The target was the Helicase associated domain protein from Streptomyces.

Target sequence: RLSKLGVQCDQAPPPAPAAARAAKAQAAFQRGLAALTQWVEKEGDRLVPRGAVVEVEVEVDGETEPAPVRLGVWMSNTKSRRDRLTAEQLDALRHLGMEWA

Starting nanobody (VHH), numbered sequentially along the chain: EVQLVESGGGVVQPGGSLRLSCAASGFAVDRSTMSWVRQAPGKGPEWVSSINGRGGIILYADSVKGRFTISRDNSKNTLYLQMNSLRPEDTALYYCAKEQIRRGSTDIYSSQGTLVTVSS

Every effect reported here rests on how a structure prediction model rated the interface, so structures and outcomes alike were computed, not measured.

## Candidate 1: position 99

With glutamate 99 mutated to valine, the nanobody was predicted to bind far more weakly than the starting design. Glu99 had rested against target Ala27 and formed a salt bridge with target Arg31. Valine cannot pair with that charge, which may be why no reliable complex emerged. The starting sequence remained the working design.

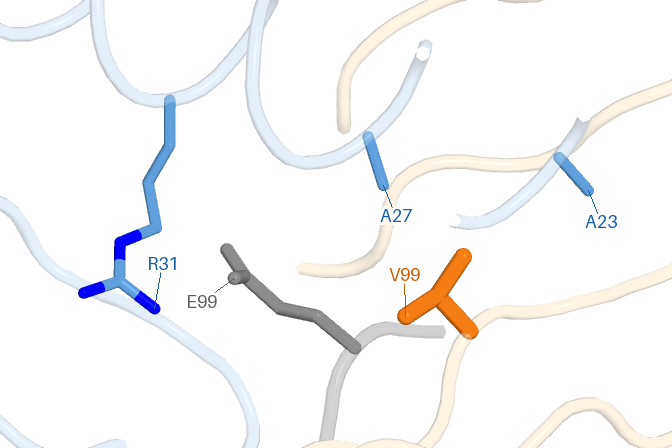
Glutamate 99 to valine, with the old side chain in gray, the new one in orange and target Ala23, Ala27 and Arg31 in blue. Dashes in these pictures mark polar contacts in a single prediction; the text follows the consensus of the predictions, so the two can differ.

## Candidate 2: position 55

Mutating glycine 55 to tyrosine gave a candidate predicted to bind more tightly. Glycine had made no lasting contact, whereas the tyrosine lay against target Ala34 and Thr37 and hydrogen-bonded to target Gln38, probably helping by covering more of that helix. Binder Ser32 and Ser50 gained hydrogen bonds to target Glu59 and Gln30, respectively, while binder Phe27 and Ala28 left Glu59. Tyr55 entered the working design.

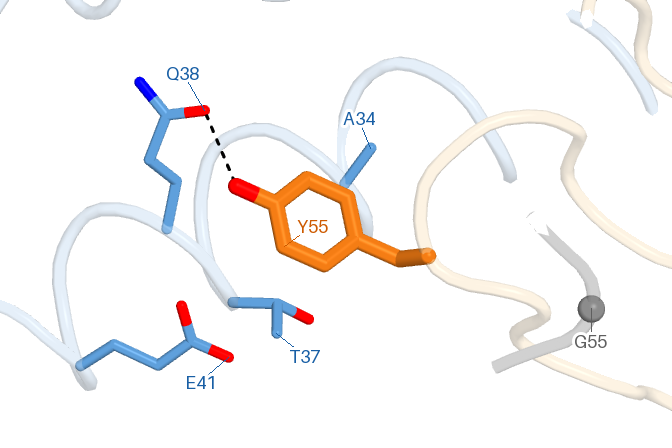
Glycine 55 to tyrosine near target Ala34, Thr37 and Gln38, with the old binder laid onto the new pose.

## Candidate 3: positions 59 and 102

Leucine 59 to asparagine and arginine 102 to lysine, made together, weakened predicted binding. Binder Leu59 had nestled among target Phe29, Gln30, Leu33 and Glu88; asparagine instead hydrogen-bonded to Gln30 and touched target Gln89. Binder Arg102 had only grazed target Asp61, and lysine found no steady partner. Lost hydrophobic packing at position 59 seemed the likelier cause, though the mutations were not separated. Neither was kept.

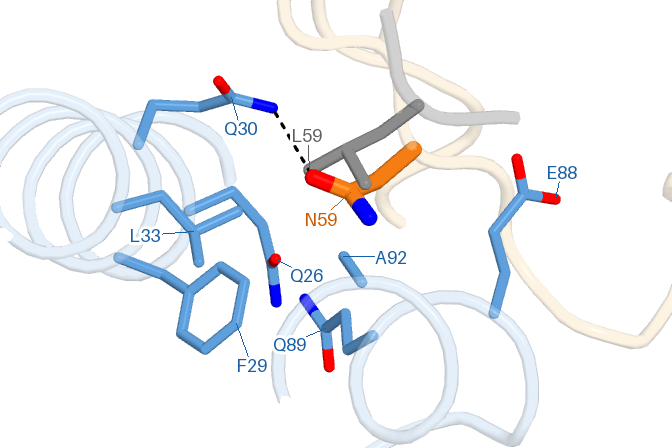
Leucine 59 to asparagine among target Phe29, Gln30, Leu33, Glu88 and Gln89.

## Candidate 4: position 55

The candidate carrying tyrosine 55 to glutamate was predicted to bind about as tightly as the working design. Glutamate preserved the contact with target Ala34 and the hydrogen bond to target Gln38, although it lost target Thr37. At this stage, reach and a polar tip apparently served as well as an aromatic ring. Tyr55 stayed.

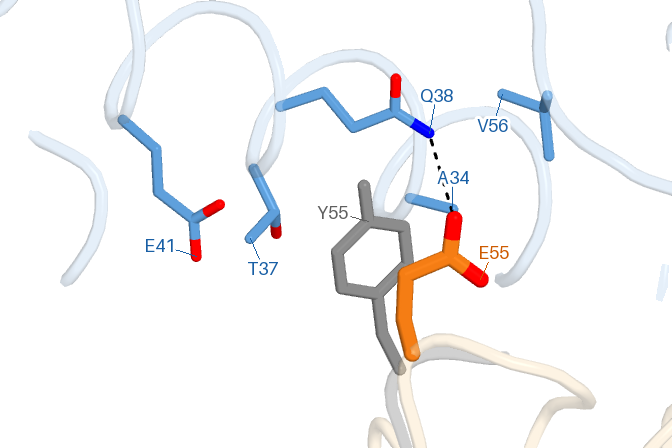
Tyrosine 55 to glutamate beside target Ala34, Thr37 and Gln38.

## Candidate 5: positions 50 and 108

Combining serine 50 to glycine with isoleucine 108 to tyrosine left predicted binding essentially unchanged. Gly50 used its backbone to hydrogen-bond to target Gln30, the serine's former partner. Tyr108 kept the isoleucine's contacts with target Ala23 and Lys24 and added a hydrogen bond to the Lys24 backbone, but gave up target Ala20. Both mutations may have been neutral, or their effects may have cancelled. Neither was carried forward.

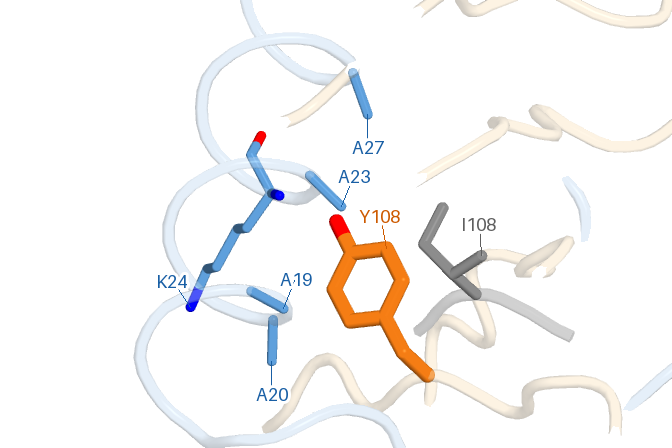
Isoleucine 108 to tyrosine alongside target Ala20, Ala23 and Lys24.

## Candidate 6: position 50

After mutation of serine 50 to arginine, the nanobody was predicted to bind much more weakly. The small serine had hydrogen-bonded to target Gln30, but the arginine variant could not be placed on the target with confidence. A long, positively charged side chain may have been hard to fit so close to the helix. The working design retained Ser50.

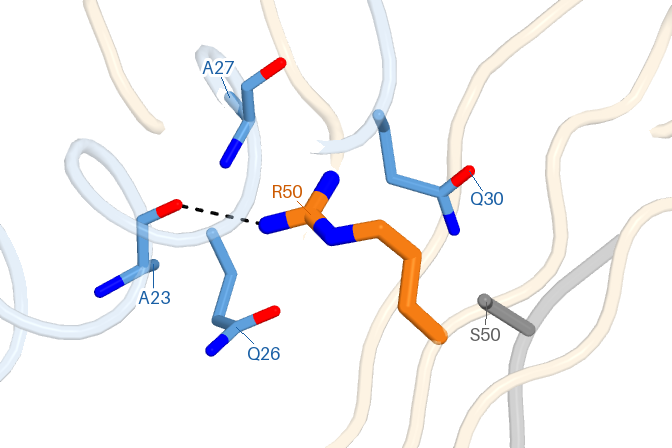
Serine 50 to arginine with target Gln26, Ala27 and Gln30.

## Candidate 7: position 59

Leucine 59 to tyrosine produced a candidate predicted to bind far more weakly. Leucine had fitted against target Phe29, Gln30, Leu33 and Glu88, and no trustworthy arrangement was found for tyrosine. This partly hydrophobic site plausibly suited a compact aliphatic group better than a larger, rigid ring with a hydroxyl. The mutation was dropped.

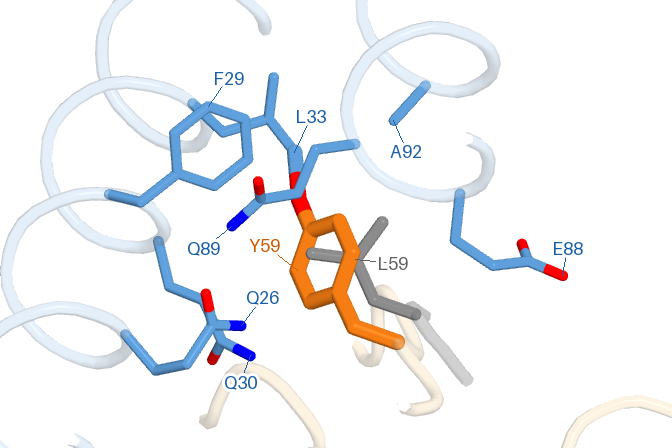
Leucine 59 to tyrosine with target Phe29, Gln30, Leu33 and Glu88.

## Candidate 8: positions 57 and 98

A candidate with isoleucine 57 to glutamine and lysine 98 to arginine was predicted to bind more weakly. Gln57 maintained the backbone hydrogen bond to target Gln30 and the packing against target Leu33, and added a hydrogen bond to target Thr37, which binder Tyr55 no longer touched. Arg98 preserved the salt bridge to target Glu59. These contacts did not explain the decline, and both mutations were set aside.

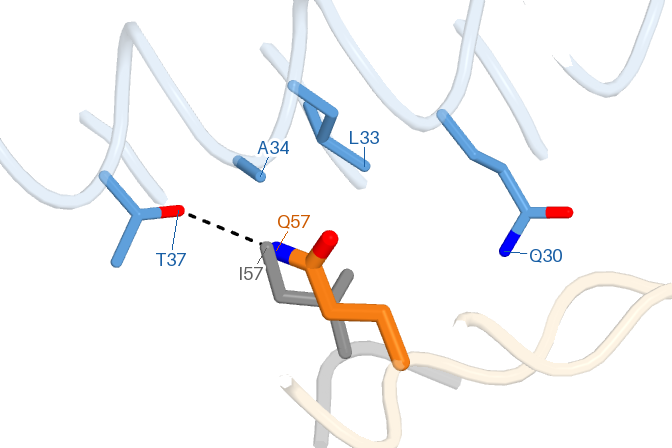
Isoleucine 57 to glutamine next to target Gln30, Leu33 and Thr37.

## Candidate 9: position 50

Predicted binding was weaker when serine 50 was mutated to tyrosine. The ring leaned on target Gln26 and Gln30, but the serine's hydrogen bond to Gln30 disappeared, as did the one from the backbone of binder Ile57. Together with the arginine result, this suggested that bulk here disturbed the polar contacts around Gln30. The working design was unchanged.

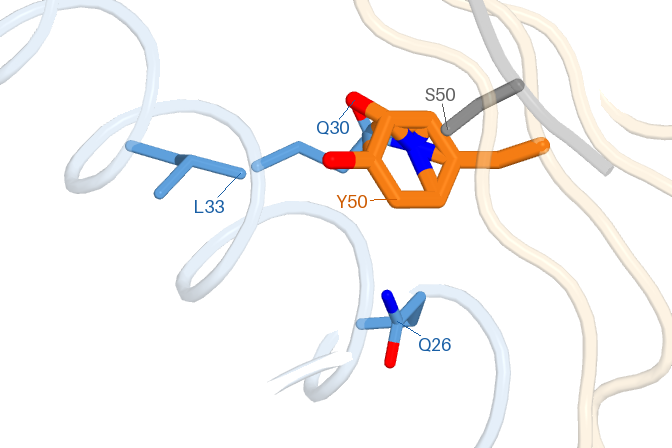
Serine 50 to tyrosine beside target Gln26, Gln30 and Leu33.

## Candidate 10: positions 50 and 57

With serine 50 to aspartate and isoleucine 57 to threonine, the nanobody was predicted to bind more tightly. Asp50 hydrogen-bonded to target Gln30 as serine had, and also packed against it. Thr57 kept the backbone bond to Gln30 but released target Leu33. Nearby, binder Asn52 met Gln30, and binder Tyr55 traded target Thr37 for contact with target Val56 and a hydrogen bond to the backbone of target Glu57.

Short polar side chains probably suited the surroundings of the glutamine's amide, although neither mutation could be credited alone. Both joined the working design.

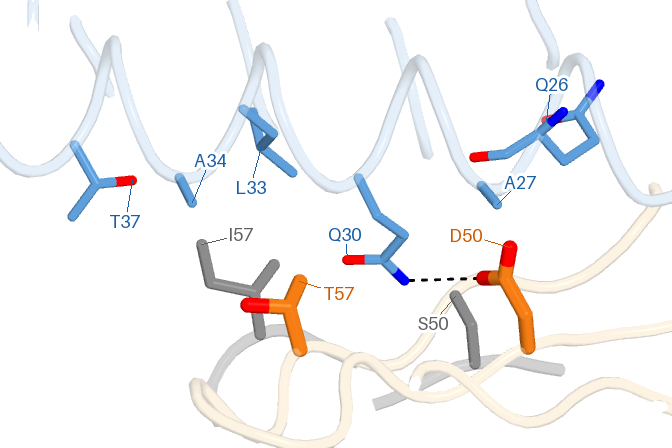
Serine 50 to aspartate and isoleucine 57 to threonine around target Gln26, Gln30 and Leu33.

## Candidate 11: position 54

Arginine 54 to valine yielded a nanobody predicted to bind more tightly. Arginine had lain against target Glu57 without forming a salt bridge, while valine touched both Glu57 and target Val58. A compact, branched hydrophobic group may have fitted this strand better. The gain came despite the loss of a backbone hydrogen bond between binder Ile101 and target Asp61, and Val54 was carried forward.

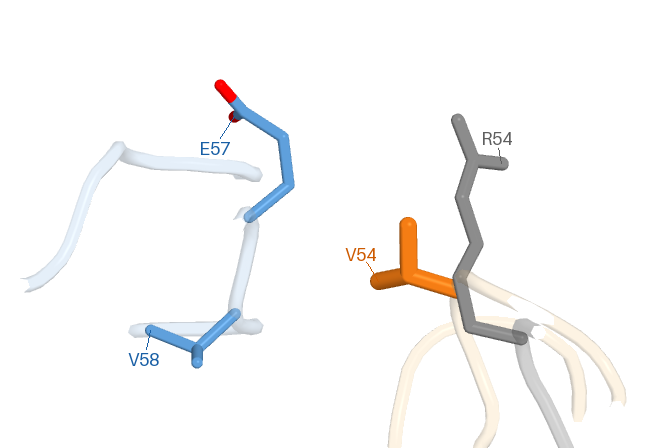
Arginine 54 to valine with target Glu57 and Val58.

## Candidate 12: position 32

Mutating serine 32 to alanine made no appreciable difference to predicted binding. A hydrogen bond to target Glu59 became a simple packing contact, and binder Arg102 lost the salt bridge it had by then formed with target Asp61. Neither interaction seemed essential, perhaps in part because binder Lys98 still paired with Glu59. Ser32 remained.

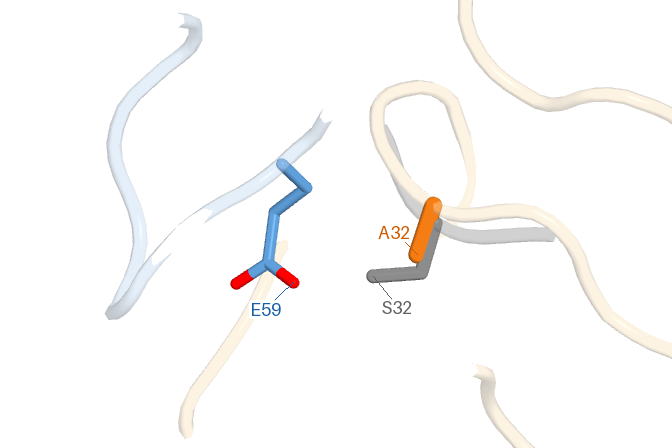
Serine 32 to alanine next to target Glu59.

## Candidate 13: position 108

The candidate with isoleucine 108 to glutamine was predicted to bind far more weakly. Both side chains touched target Ala20, Ala23 and Lys24, so the contacts alone did not account for the drop. Placing an amide against this alanine-rich helix face may have carried a desolvation cost, which would also fit the earlier tolerance of a largely nonpolar tyrosine ring alongside Gly50. Ile108 was retained.

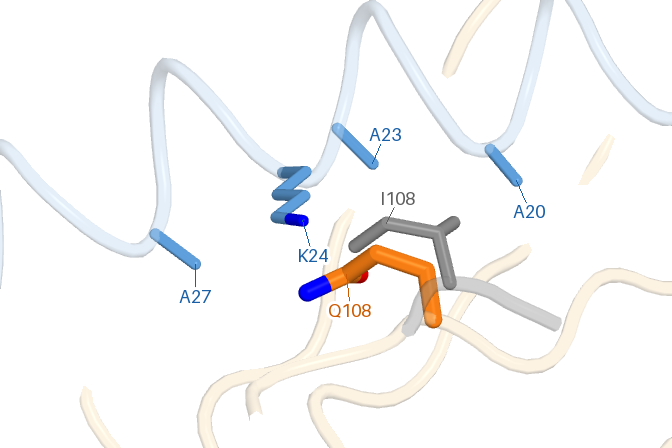
Isoleucine 108 to glutamine along target Ala20, Ala23 and Lys24.

## Candidate 14: position 35

With serine 35 mutated to glycine, the nanobody was predicted to bind about as tightly as before. Serine had only brushed target Ala23, and glycine made no persistent contact, so there was apparently little to lose. The working design kept Ser35.

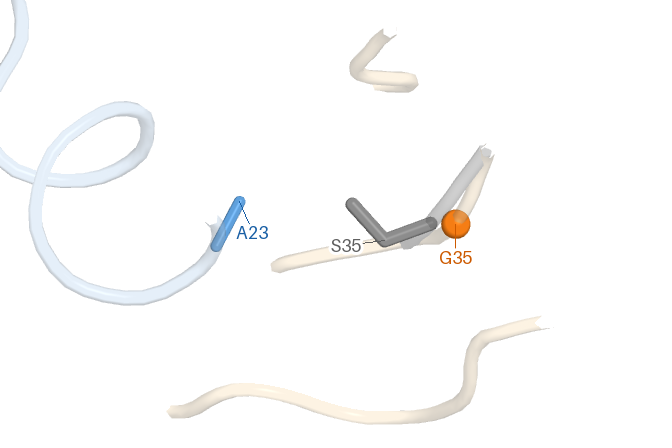
Serine 35 to glycine near target Ala23.

## Candidate 15: position 55

Tyrosine 55 to alanine greatly weakened predicted binding. Tyrosine had spanned target Ala34 on the helix and target Val56 and Glu57 on the strand, hydrogen-bonding to the Glu57 backbone. Alanine scarcely reached Ala34. In line with the glycine and glutamate results, the position appeared to need a long side chain able to form a hydrogen bond. Tyr55 stayed in place.

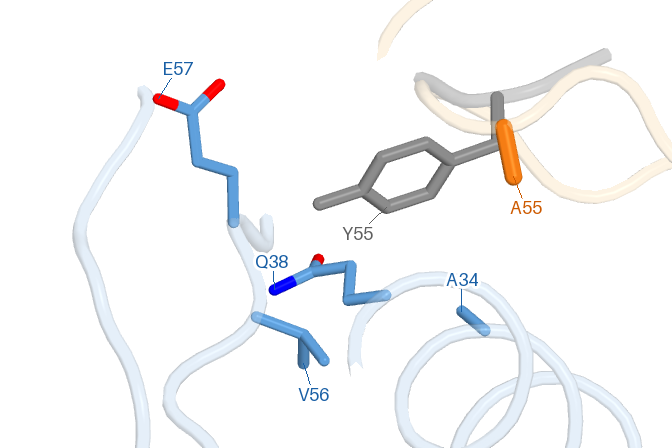
Tyrosine 55 to alanine with target Ala34, Gln38, Val56 and Glu57.

## Candidate 16: positions 31 and 54

Arginine 31 to glutamate, paired with valine 54 to leucine, gave a candidate predicted to bind much more weakly. Binder Arg31 had contacted target Glu59 and hydrogen-bonded to the backbone of target Gly62, while binder Val54 sat on target Glu57 and Val58. The variant had no dependable binding geometry. Repulsion from the acidic strand, crowding by leucine or both could have been responsible, and neither mutation was adopted.

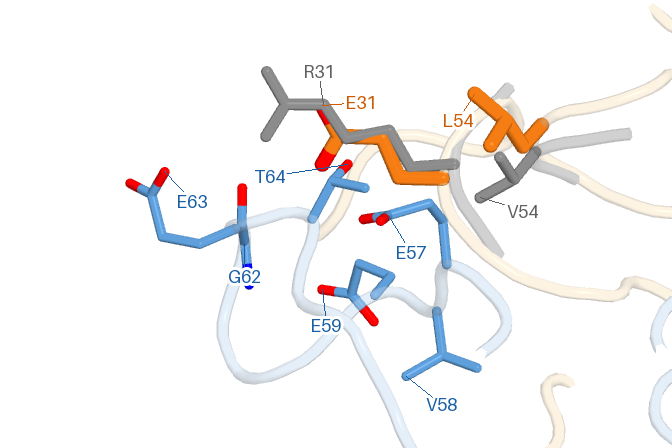
Arginine 31 to glutamate and valine 54 to leucine near target Glu57, Val58, Glu59 and Gly62, with the variant laid onto the earlier design's pose.

## Candidate 17: positions 35 and 52

Carrying serine 35 to aspartate and asparagine 52 to tryptophan, the nanobody was predicted to bind far more weakly. Ser35 had been just within reach of target Ala23, and Asn52 had rested on target Gln30. No convincing complex was obtained afterward. A charge beside the nonpolar helix face or a large indole beside Gln30 might each have been disruptive, but their effects were not separated. Both mutations were discarded.

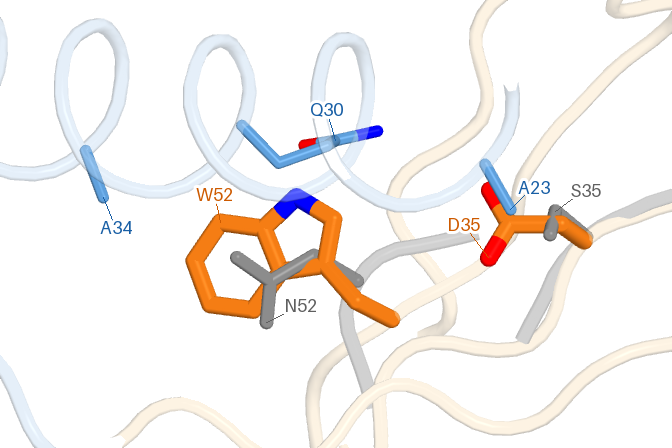
Serine 35 to aspartate and asparagine 52 to tryptophan near target Ala23, Gln30 and Ala34, with the variant laid onto the earlier design's pose.

## The final design and the target's preferences

The best design overall was candidate 11, predicted to bind far more tightly than the start, with a confidently modelled interface. It carried serine 50 to aspartate, arginine 54 to valine, glycine 55 to tyrosine and isoleucine 57 to threonine.

Final sequence: EVQLVESGGGVVQPGGSLRLSCAASGFAVDRSTMSWVRQAPGKGPEWVSDINGVYGTILYADSVKGRFTISRDNSKNTLYLQMNSLRPEDTALYYCAKEQIRRGSTDIYSSQGTLVTVSS

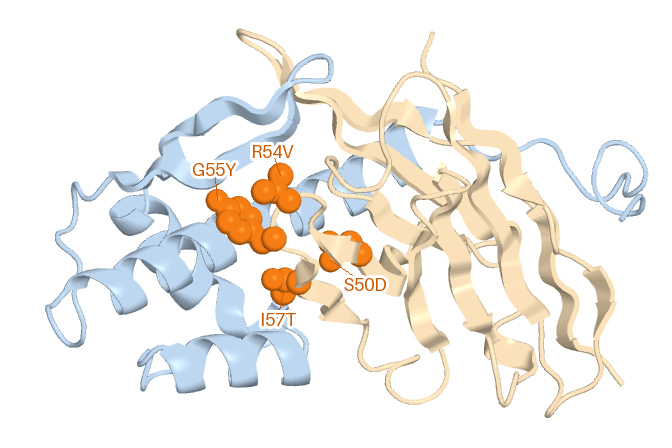
The whole final complex, with the target in pale blue, the binder in pale orange and the side chains that differ from the start as orange spheres.

The predictions favored nonpolar cover for the target's alanine-rich helix face, supplied by binder Ile108 together with the untested Val37, Pro45 and Tyr95. Around target Gln30 they favored short polar residues, with Asp50 and Thr57 supported as a pair. Binder position 55 did best with reach and hydrogen-bonding capacity, as in the tyrosine that linked helix and strand. Valine suited position 54 against that strand, and leucine suited position 59 beside target Phe29.

The modelled charges were complementary: binder Glu99 paired with target Arg31, and binder Lys65, Lys98 and Arg102 with target Glu88, Glu59 and Asp61, respectively, though the last pair appeared dispensable. The predictions argued against bulk at binder position 50, a tiny side chain at 55, tyrosine at 59, valine at 99 and glutamine at 108. Other changes to treat warily, including glutamate at 31, aspartate at 35, tryptophan at 52 and asparagine at 59, were disfavored only as members of pairs.